# Side-chain changes in a minibinder against CasB

The binder covers a mostly helical, arginine-rich surface of CasB, a subunit of the CRISPR Cascade complex. Two stretches of the target form this surface, offering charged and polar groups alongside a phenylalanine, a leucine and a histidine.

Target sequence: MADEIDAMALYRAWQQLDNGSCAQIRRVSEPDELRDIPAFYRLVQPFGWENPRHQQALLRMVFCLSAGKNVIRHQDKKSEQTTGISLGRALANSGRINERRIFQLIRADRTADMVQLRRLLTHAEPVLDWPLMARMLTWWGKRERQQLLEDFVLTTNKNA

Starting binder, 74 residues: DDDYYRRRFRRAERRYRAALRRGPADPDQAAFELWDILDIGDEYLRRRGLGDLLYMLYGSDEDDYYAFLRRLFA

Structure prediction before any mutation:
Amino acid sequence: MADEIDAMALYRAWQQLDNGSCAQIRRVSEPDELRDIPAFYRLVQPFGWENPRHQQALLRMVFCLSAGKNVIRHQDKKSEQTTGISLGRALANSGRINERRIFQLIRADRTADMVQLRRLLTHAEPVLDWPLMARMLTWWGKRERQQLLEDFVLTTNKNA
Amino acid sequence: DDDYYRRRFRRAERRYRAALRRGPADPDQAAFELWDILDIGDEYLRRRGLGDLLYMLYGSDEDDYYAFLRRLFA
Repeated sequence: MADEIDAMALYRAWQQLDNGSCAQIRRVSEPDELRDIPAFYRLVQPFGWENPRHQQALLRMVFCLSAGKNVIRHQDKKSEQTTGISLGRALANSGRINERRIFQLIRADRTADMVQLRRLLTHAEPVLDWPLMARMLTWWGKRERQQLLEDFVLTTNKNA
Repeated sequence: DDDYYRRRFRRAERRYRAALRRGPADPDQAAFELWDILDIGDEYLRRRGLGDLLYMLYGSDEDDYYAFLRRLFA
């Protein structure tokens, strides 16, 4: 709990980056390329980059944010008793994502998964709970991928 | 009708080839145009009642599915 990445602070820091730093980070084609970008380290150091346990989560989060400043659109949950809009629900709500894309994302290996996800984000421009998505990216495993598919399909069916 | 989907497929192919020629100015543009091609194929297979085949093809590499669709709409 005390060692969790402050997702909203990271979101705000990304939104406030100067244009040059933003452009450098947005040029990467996969998460690991962020390790070559000086602006990346300046962005993530306040969020615990030096702790190895945080490094994969921060790479995934910043790579997804790098789709653009207006692509992931955070919306607060309505109350403390409700859950926020998950990524899967948000992608379904966009009406722009074919289920095939979700199926292929959840089967993608580690070399392709975040690239596919960022492409989906760019296309959908989803409205979602960013801290909820950041938690999913922190633990990004089989359970999280299955939950993404479940939320997408169930939301698509309700919207049909 | 088959001709309607064939015409839509051909138009989407032209957009995709144009995006490939423009290259790196927008690295996702060609990917999005390819997605449009595949979505036309998905819609066609579903309309023909071939949903089981469609779900089997979800796991296919996108270029392989596109090659299949080119043969289908030839």

All structures and outcomes here are computed from a structural model, so they are plausible but have not been measured. Each design is compared with the parent sequence, the best one up to that point.

## Y65->E

What happens when Y65, in the binder's fourth helix, becomes glutamate?

The change is predicted to be very harmful. Y65 rests against target R100, and with glutamate the binder cannot be placed reliably. An opposite charge apparently cannot replace a ring lying against this arginine.

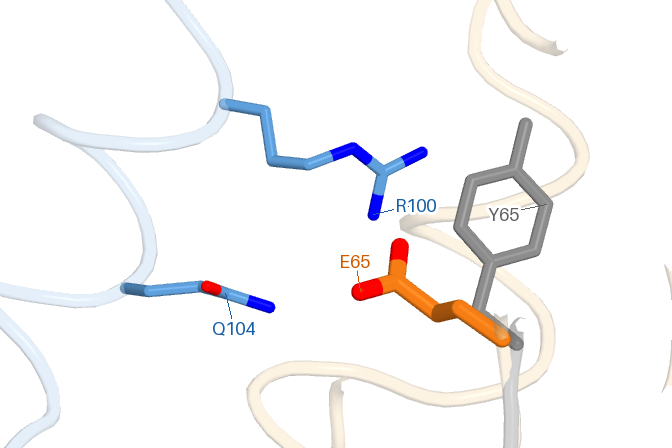
Y65->E overlaid on the parent's pose near target R100 and Q104, with the old side chain gray, the new one orange and target residues blue. Here and below, any dashes link polar atoms that lie close in one sampled model; some don't hold up in repeat predictions, and the text doesn't count them.

## D42->N

How does the binder fare with D42->N in its second helix?

It is far inferior by the score. D42 forms a hydrogen bond with target N98 and a salt bridge with R100, whereas the new design has no dependable pose. Asparagine keeps the shape but drops the charge, which suggests that the salt bridge matters.

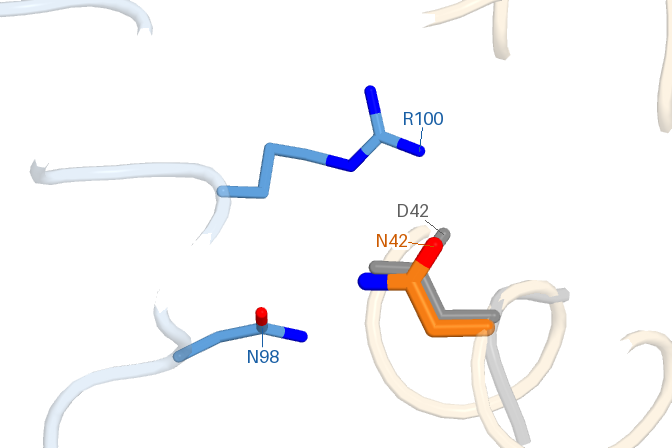
D42->N overlaid on the parent's pose, beside target N98 and R100.

## Y58->Q

What does glutamine do in place of Y58, in the third helix?

It is expected to reduce affinity. Y58 lies against target E99, R100 and F103, hydrogen-bonds to E99 and has a backbone hydrogen bond with Q104. The glutamine design docks uncertainly, perhaps because a flexible amide lacks the ring's broad surface.

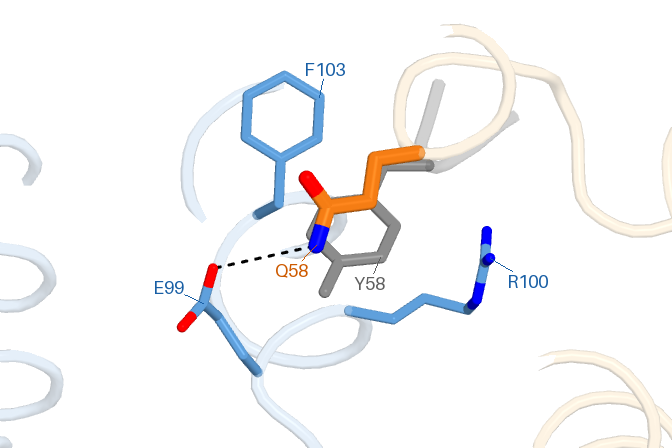
Y58->Q with target E99, R100 and F103.

## W35->S, D39->L and S60->H

What if W35->S, D39->L and S60->H come together?

The calculation strongly disfavors them. In the parent sequence, W35 touches target R101, R119, L120 and H123, D39 bonds with N98 and R101, and S60 has a backbone hydrogen bond with Q104. No convincing complex emerges afterward. Losing a large ring and a salt bridge is a plausible cause, but no single change can be blamed.

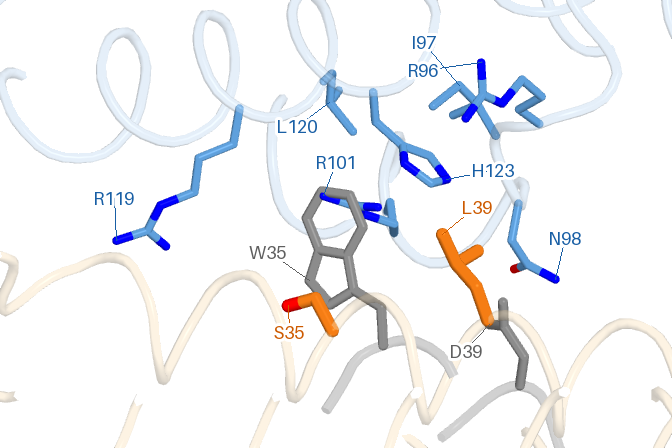
W35->S and D39->L near target N98, R101, R119, L120 and H123.

## Y58->W

How does tryptophan compare with tyrosine at binder position 58?

It is inferior by the score. The model cannot settle on a pose, so the fate of tyrosine's contacts with target E99, R100 and F103 is unclear. Tryptophan is bulkier and has no hydroxyl, and either difference could matter.

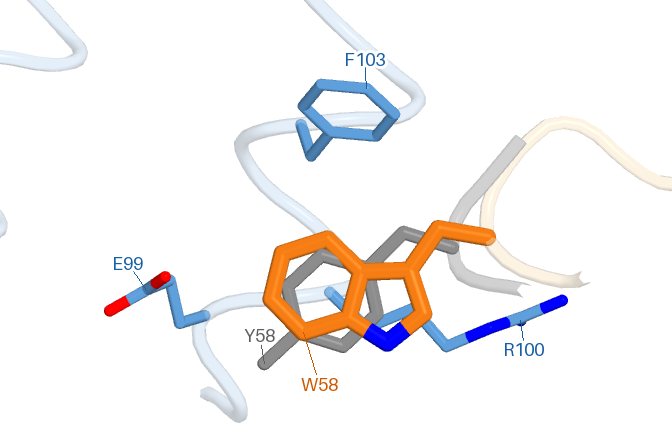
Y58->W beside target E99, R100 and F103.

## E62->D

What follows from shortening an acid in the fourth helix with E62->D?

The change is predicted to be helpful, and this design becomes the parent sequence. Aspartate keeps the salt bridge to target R101. Binder Y55 now meets target F103, while R101 loses its backbone hydrogen bond with binder W35 and its salt bridge with binder D39. The shorter acid may hold the arginine in a way that suits the whole interface.

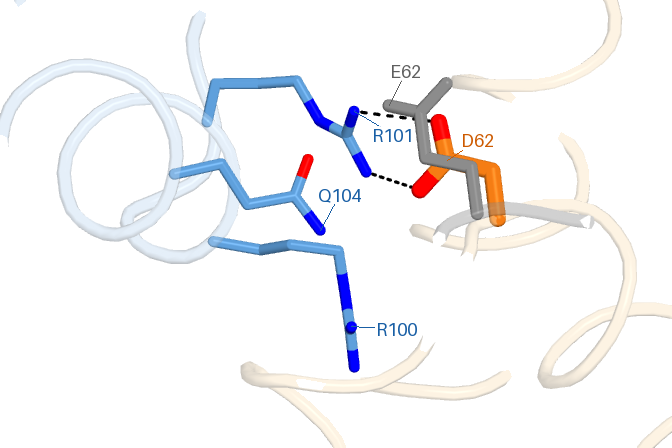
E62->D with target R100, R101 and Q104.

## F32->V

What is the effect of F32->V in the second helix?

The modelled interface deteriorates. Phenylalanine spans target R119, T122 and H123, but valine reaches only H123. Among other shifts, binder D28 gains a salt bridge to target R118 and binder Y58 loses its hydrogen bond to target E99. Valine is probably too small to cover this patch.

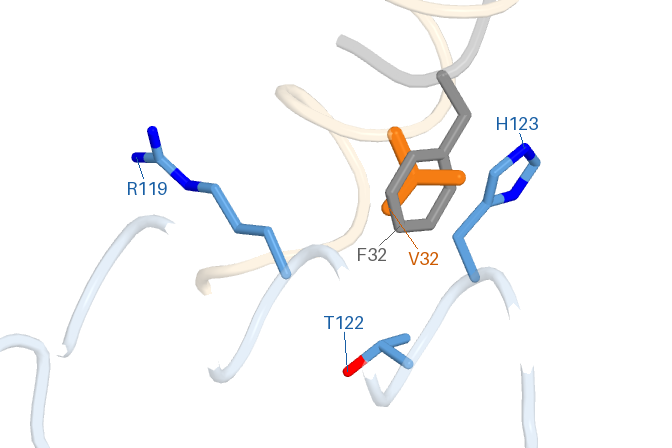
F32->V facing target R119, T122 and H123.

## F32->S

And what about a polar residue there, with F32->S?

The calculation disfavors it. Serine trades the ring's packing for a hydrogen bond to target H123. Binder D26 and D28 gain salt bridges to target R26 and R118, respectively, while the bond from Y58 to target E99 again disappears. The new polar contacts seem not to repay the lost nonpolar surface.

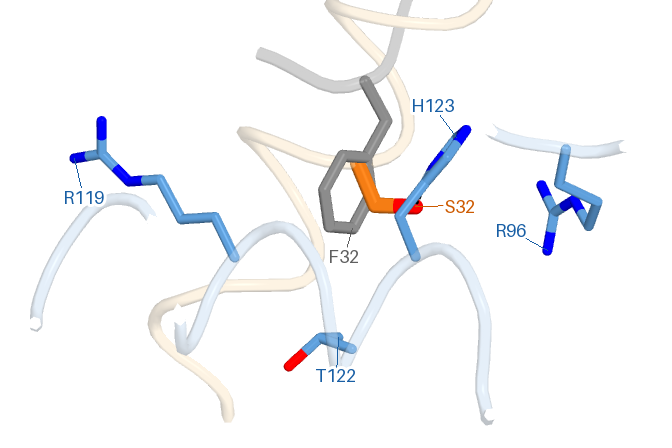
F32->S with target R96, R119, T122 and H123.

## D62->W

How does the binder respond to D62->W?

Affinity is expected to fall sharply. The change removes the acid that pairs with target R101, and no trustworthy pose remains. Since both aspartate and glutamate make that salt bridge, the lost charge is a likely cause, though bulk may contribute.

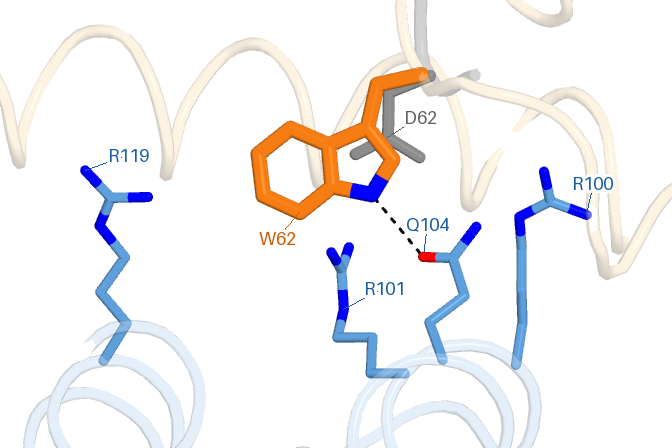
D62->W near target R100, R101, Q104 and R119.

## L54->F

What comes of putting a ring in the third helix with L54->F?

This design is inferior by the score. Leucine only grazes target R100, and phenylalanine makes no lasting target contact. The backbone hydrogen bond with R100 passes from binder L57 to Y58, which loses its bond to target E99. The larger side chain may be displacing its neighbors.

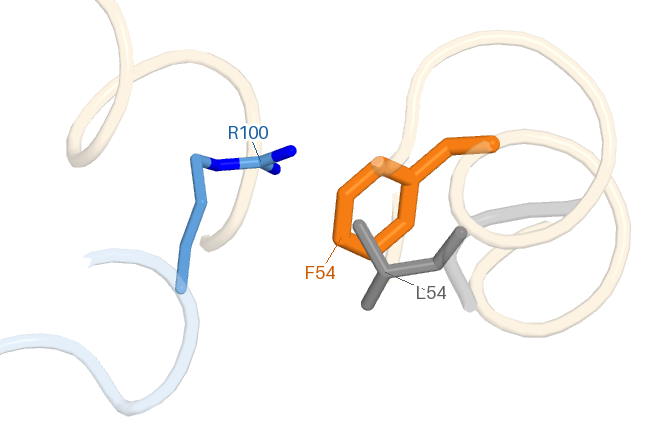
L54->F beside target R100.

## Y65->R

What if binder Y65 becomes arginine?

The change is strongly disfavored by the calculation. A positive charge replaces the ring that lies against target R100, and the binder's placement becomes uncertain. Repulsion may contribute, but glutamate also fares badly here, so the missing ring is the simpler explanation.

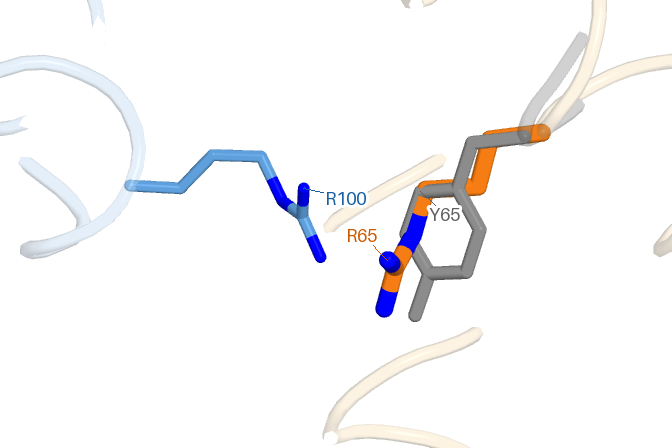
Y65->R beside target R100.

## L38->W

Where does L38->W, in the second helix, leave the design?

It is predicted to be very harmful. L38 only brushes target R101, and with tryptophan the model finds no reliable arrangement. Light contact need not mean spare room, and the large ring may crowd the interface.

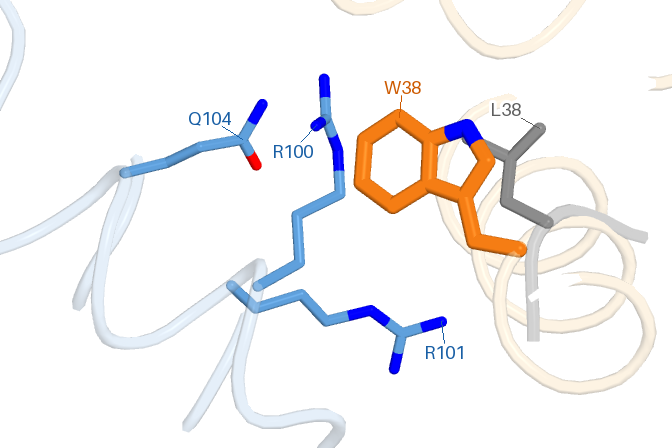
L38->W with target R100, R101 and Q104.

## L54->V

What does the smaller side chain of L54->V do?

It is expected to enhance affinity greatly, and it joins D62 in the parent sequence. Valine, like leucine, makes only glancing contact with target R100, so the contacts do not explain the gain. Given the phenylalanine result, a compact residue may let the third helix sit better.

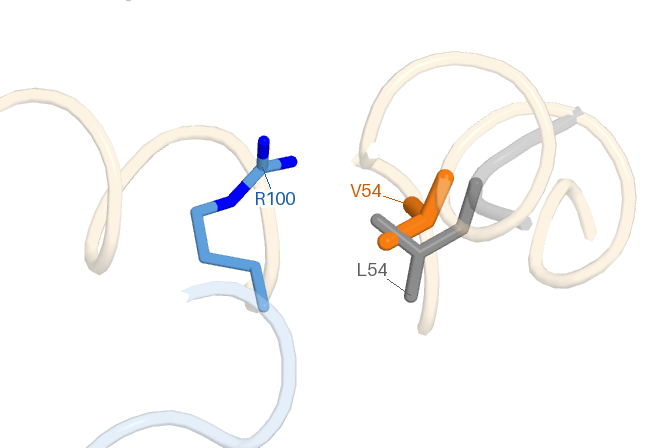
L54->V beside target R100.

## E33->A, R47->A and S60->I

How do E33->A and R47->A in the second helix fare alongside S60->I in a loop?

The calculation favors the combination, and all three changes carry forward. Binder positions 33 and 47 have no consistent target contact before or after, and I60 keeps the backbone hydrogen bond with target Q104. Packing is lost between binder D39 and target N98, and between binder Y55 and target F103. These contacts do not account for the gain, and no one change can take the credit.

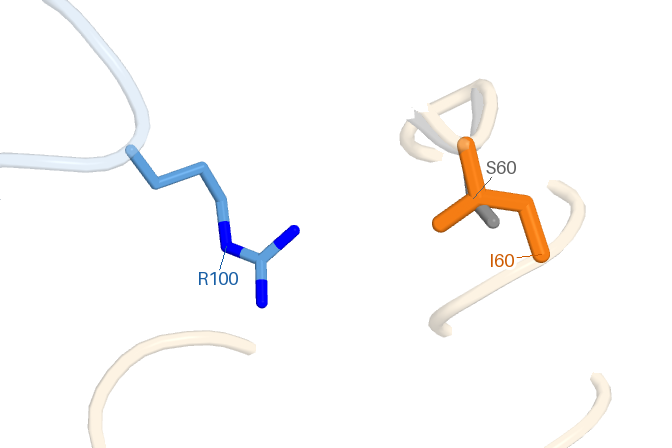
S60->I near target R100.

## Y58->W in the current parent sequence

What does Y58->W do in this altered background?

The modelled interface deteriorates badly. Tryptophan still lies against target E99, R100 and F103, keeps the backbone hydrogen bond with Q104 and adds one with R100. The hydrogen bond to E99 is gone, however, which points to a role for tyrosine's hydroxyl.

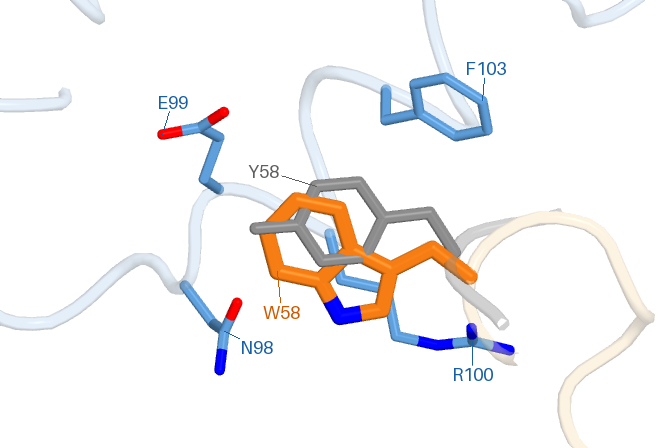
Y58->W with target N98, E99, R100 and F103.

## Y58->F, G59->A and D62->E

What results from combining Y58->F, G59->A and D62->E?

The design is far inferior by the score. F58 keeps the ring's packing but loses the hydrogen bonds with target E99 and Q104. Binder G59 skims target F103 and Q104, whereas A59 skims F103 and R107. E62 still pairs with target R101, whose earlier bonds with binder W35 and D39 return. The missing hydroxyl and the longer acid are both plausible causes, but this design cannot separate the three changes.

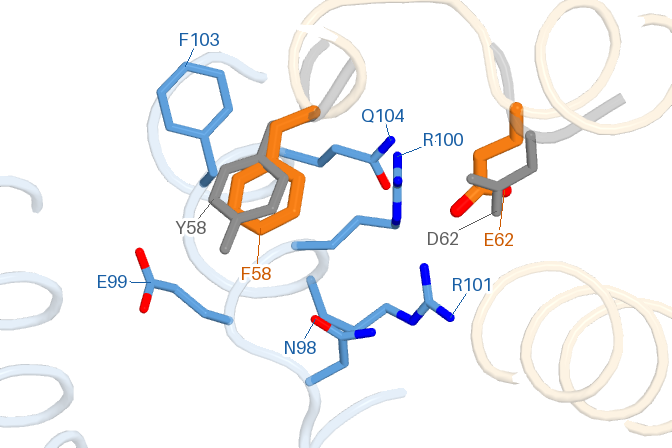
Y58->F and D62->E among target E99, R100, R101, F103 and Q104.

## W35->Q

What happens when binder W35 alone changes, to glutamine?

A large loss of affinity is predicted. Tryptophan bridges target R101, R119, L120 and H123, while glutamine touches only R101. Binder D39 regains its packing against target N98, but that seems a poor exchange for a ring that links both stretches of the site.

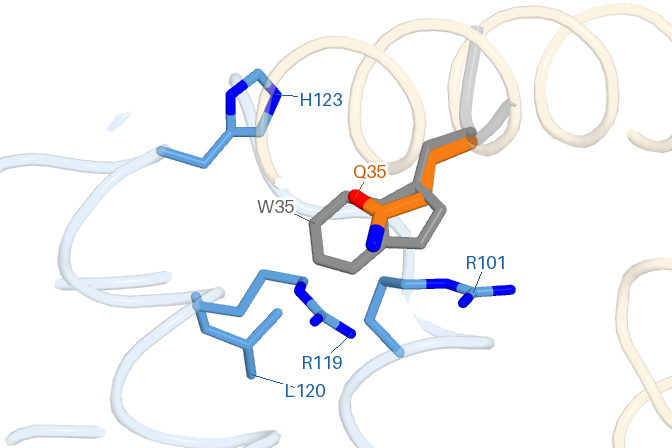
W35->Q facing target R101, R119, L120 and H123.

## The design with E33->A, R47->A, L54->V, S60->I and E62->D

Which design ranks highest overall?

The one carrying these five changes is far superior to the start by the score, and its interface is predicted with confidence.

Its sequence: DDDYYRRRFRRAERRYRAALRRGPADPDQAAFALWDILDIGDEYLRARGLGDLVYMLYGIDDDDYYAFLRRLFA

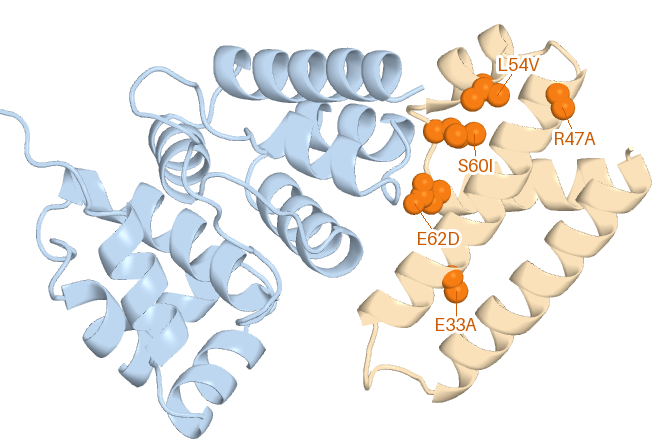
The whole final complex, with the target pale blue, the binder pale orange and side chains that differ from the start as orange spheres.

What does this target want from a binder?

The predictions favor aromatic rings for packing, with acids placed beside the target's arginines. Binder F32 and W35 cover the patch around target R119 and H123, with A31 and the acidic D28 also meeting R119. Y65 lies against target R100, and Y58 combines packing on E99, R100 and F103 with a hydrogen bond to E99. Binder D42 and D62 pair with target R100 and R101, respectively, and aspartate is preferred to glutamate at position 62. D39 and D42 hydrogen-bond to target N98, while L57 and I60 add backbone hydrogen bonds with target R100 and Q104. At the edge of the interface, compact valine is favored at position 54.

The calculation disfavors smaller residues at binder positions 32 and 35, glutamine or tryptophan at 58, either charge at 65, loss of the acid at 42 or 62, and added bulk at 38 or 54.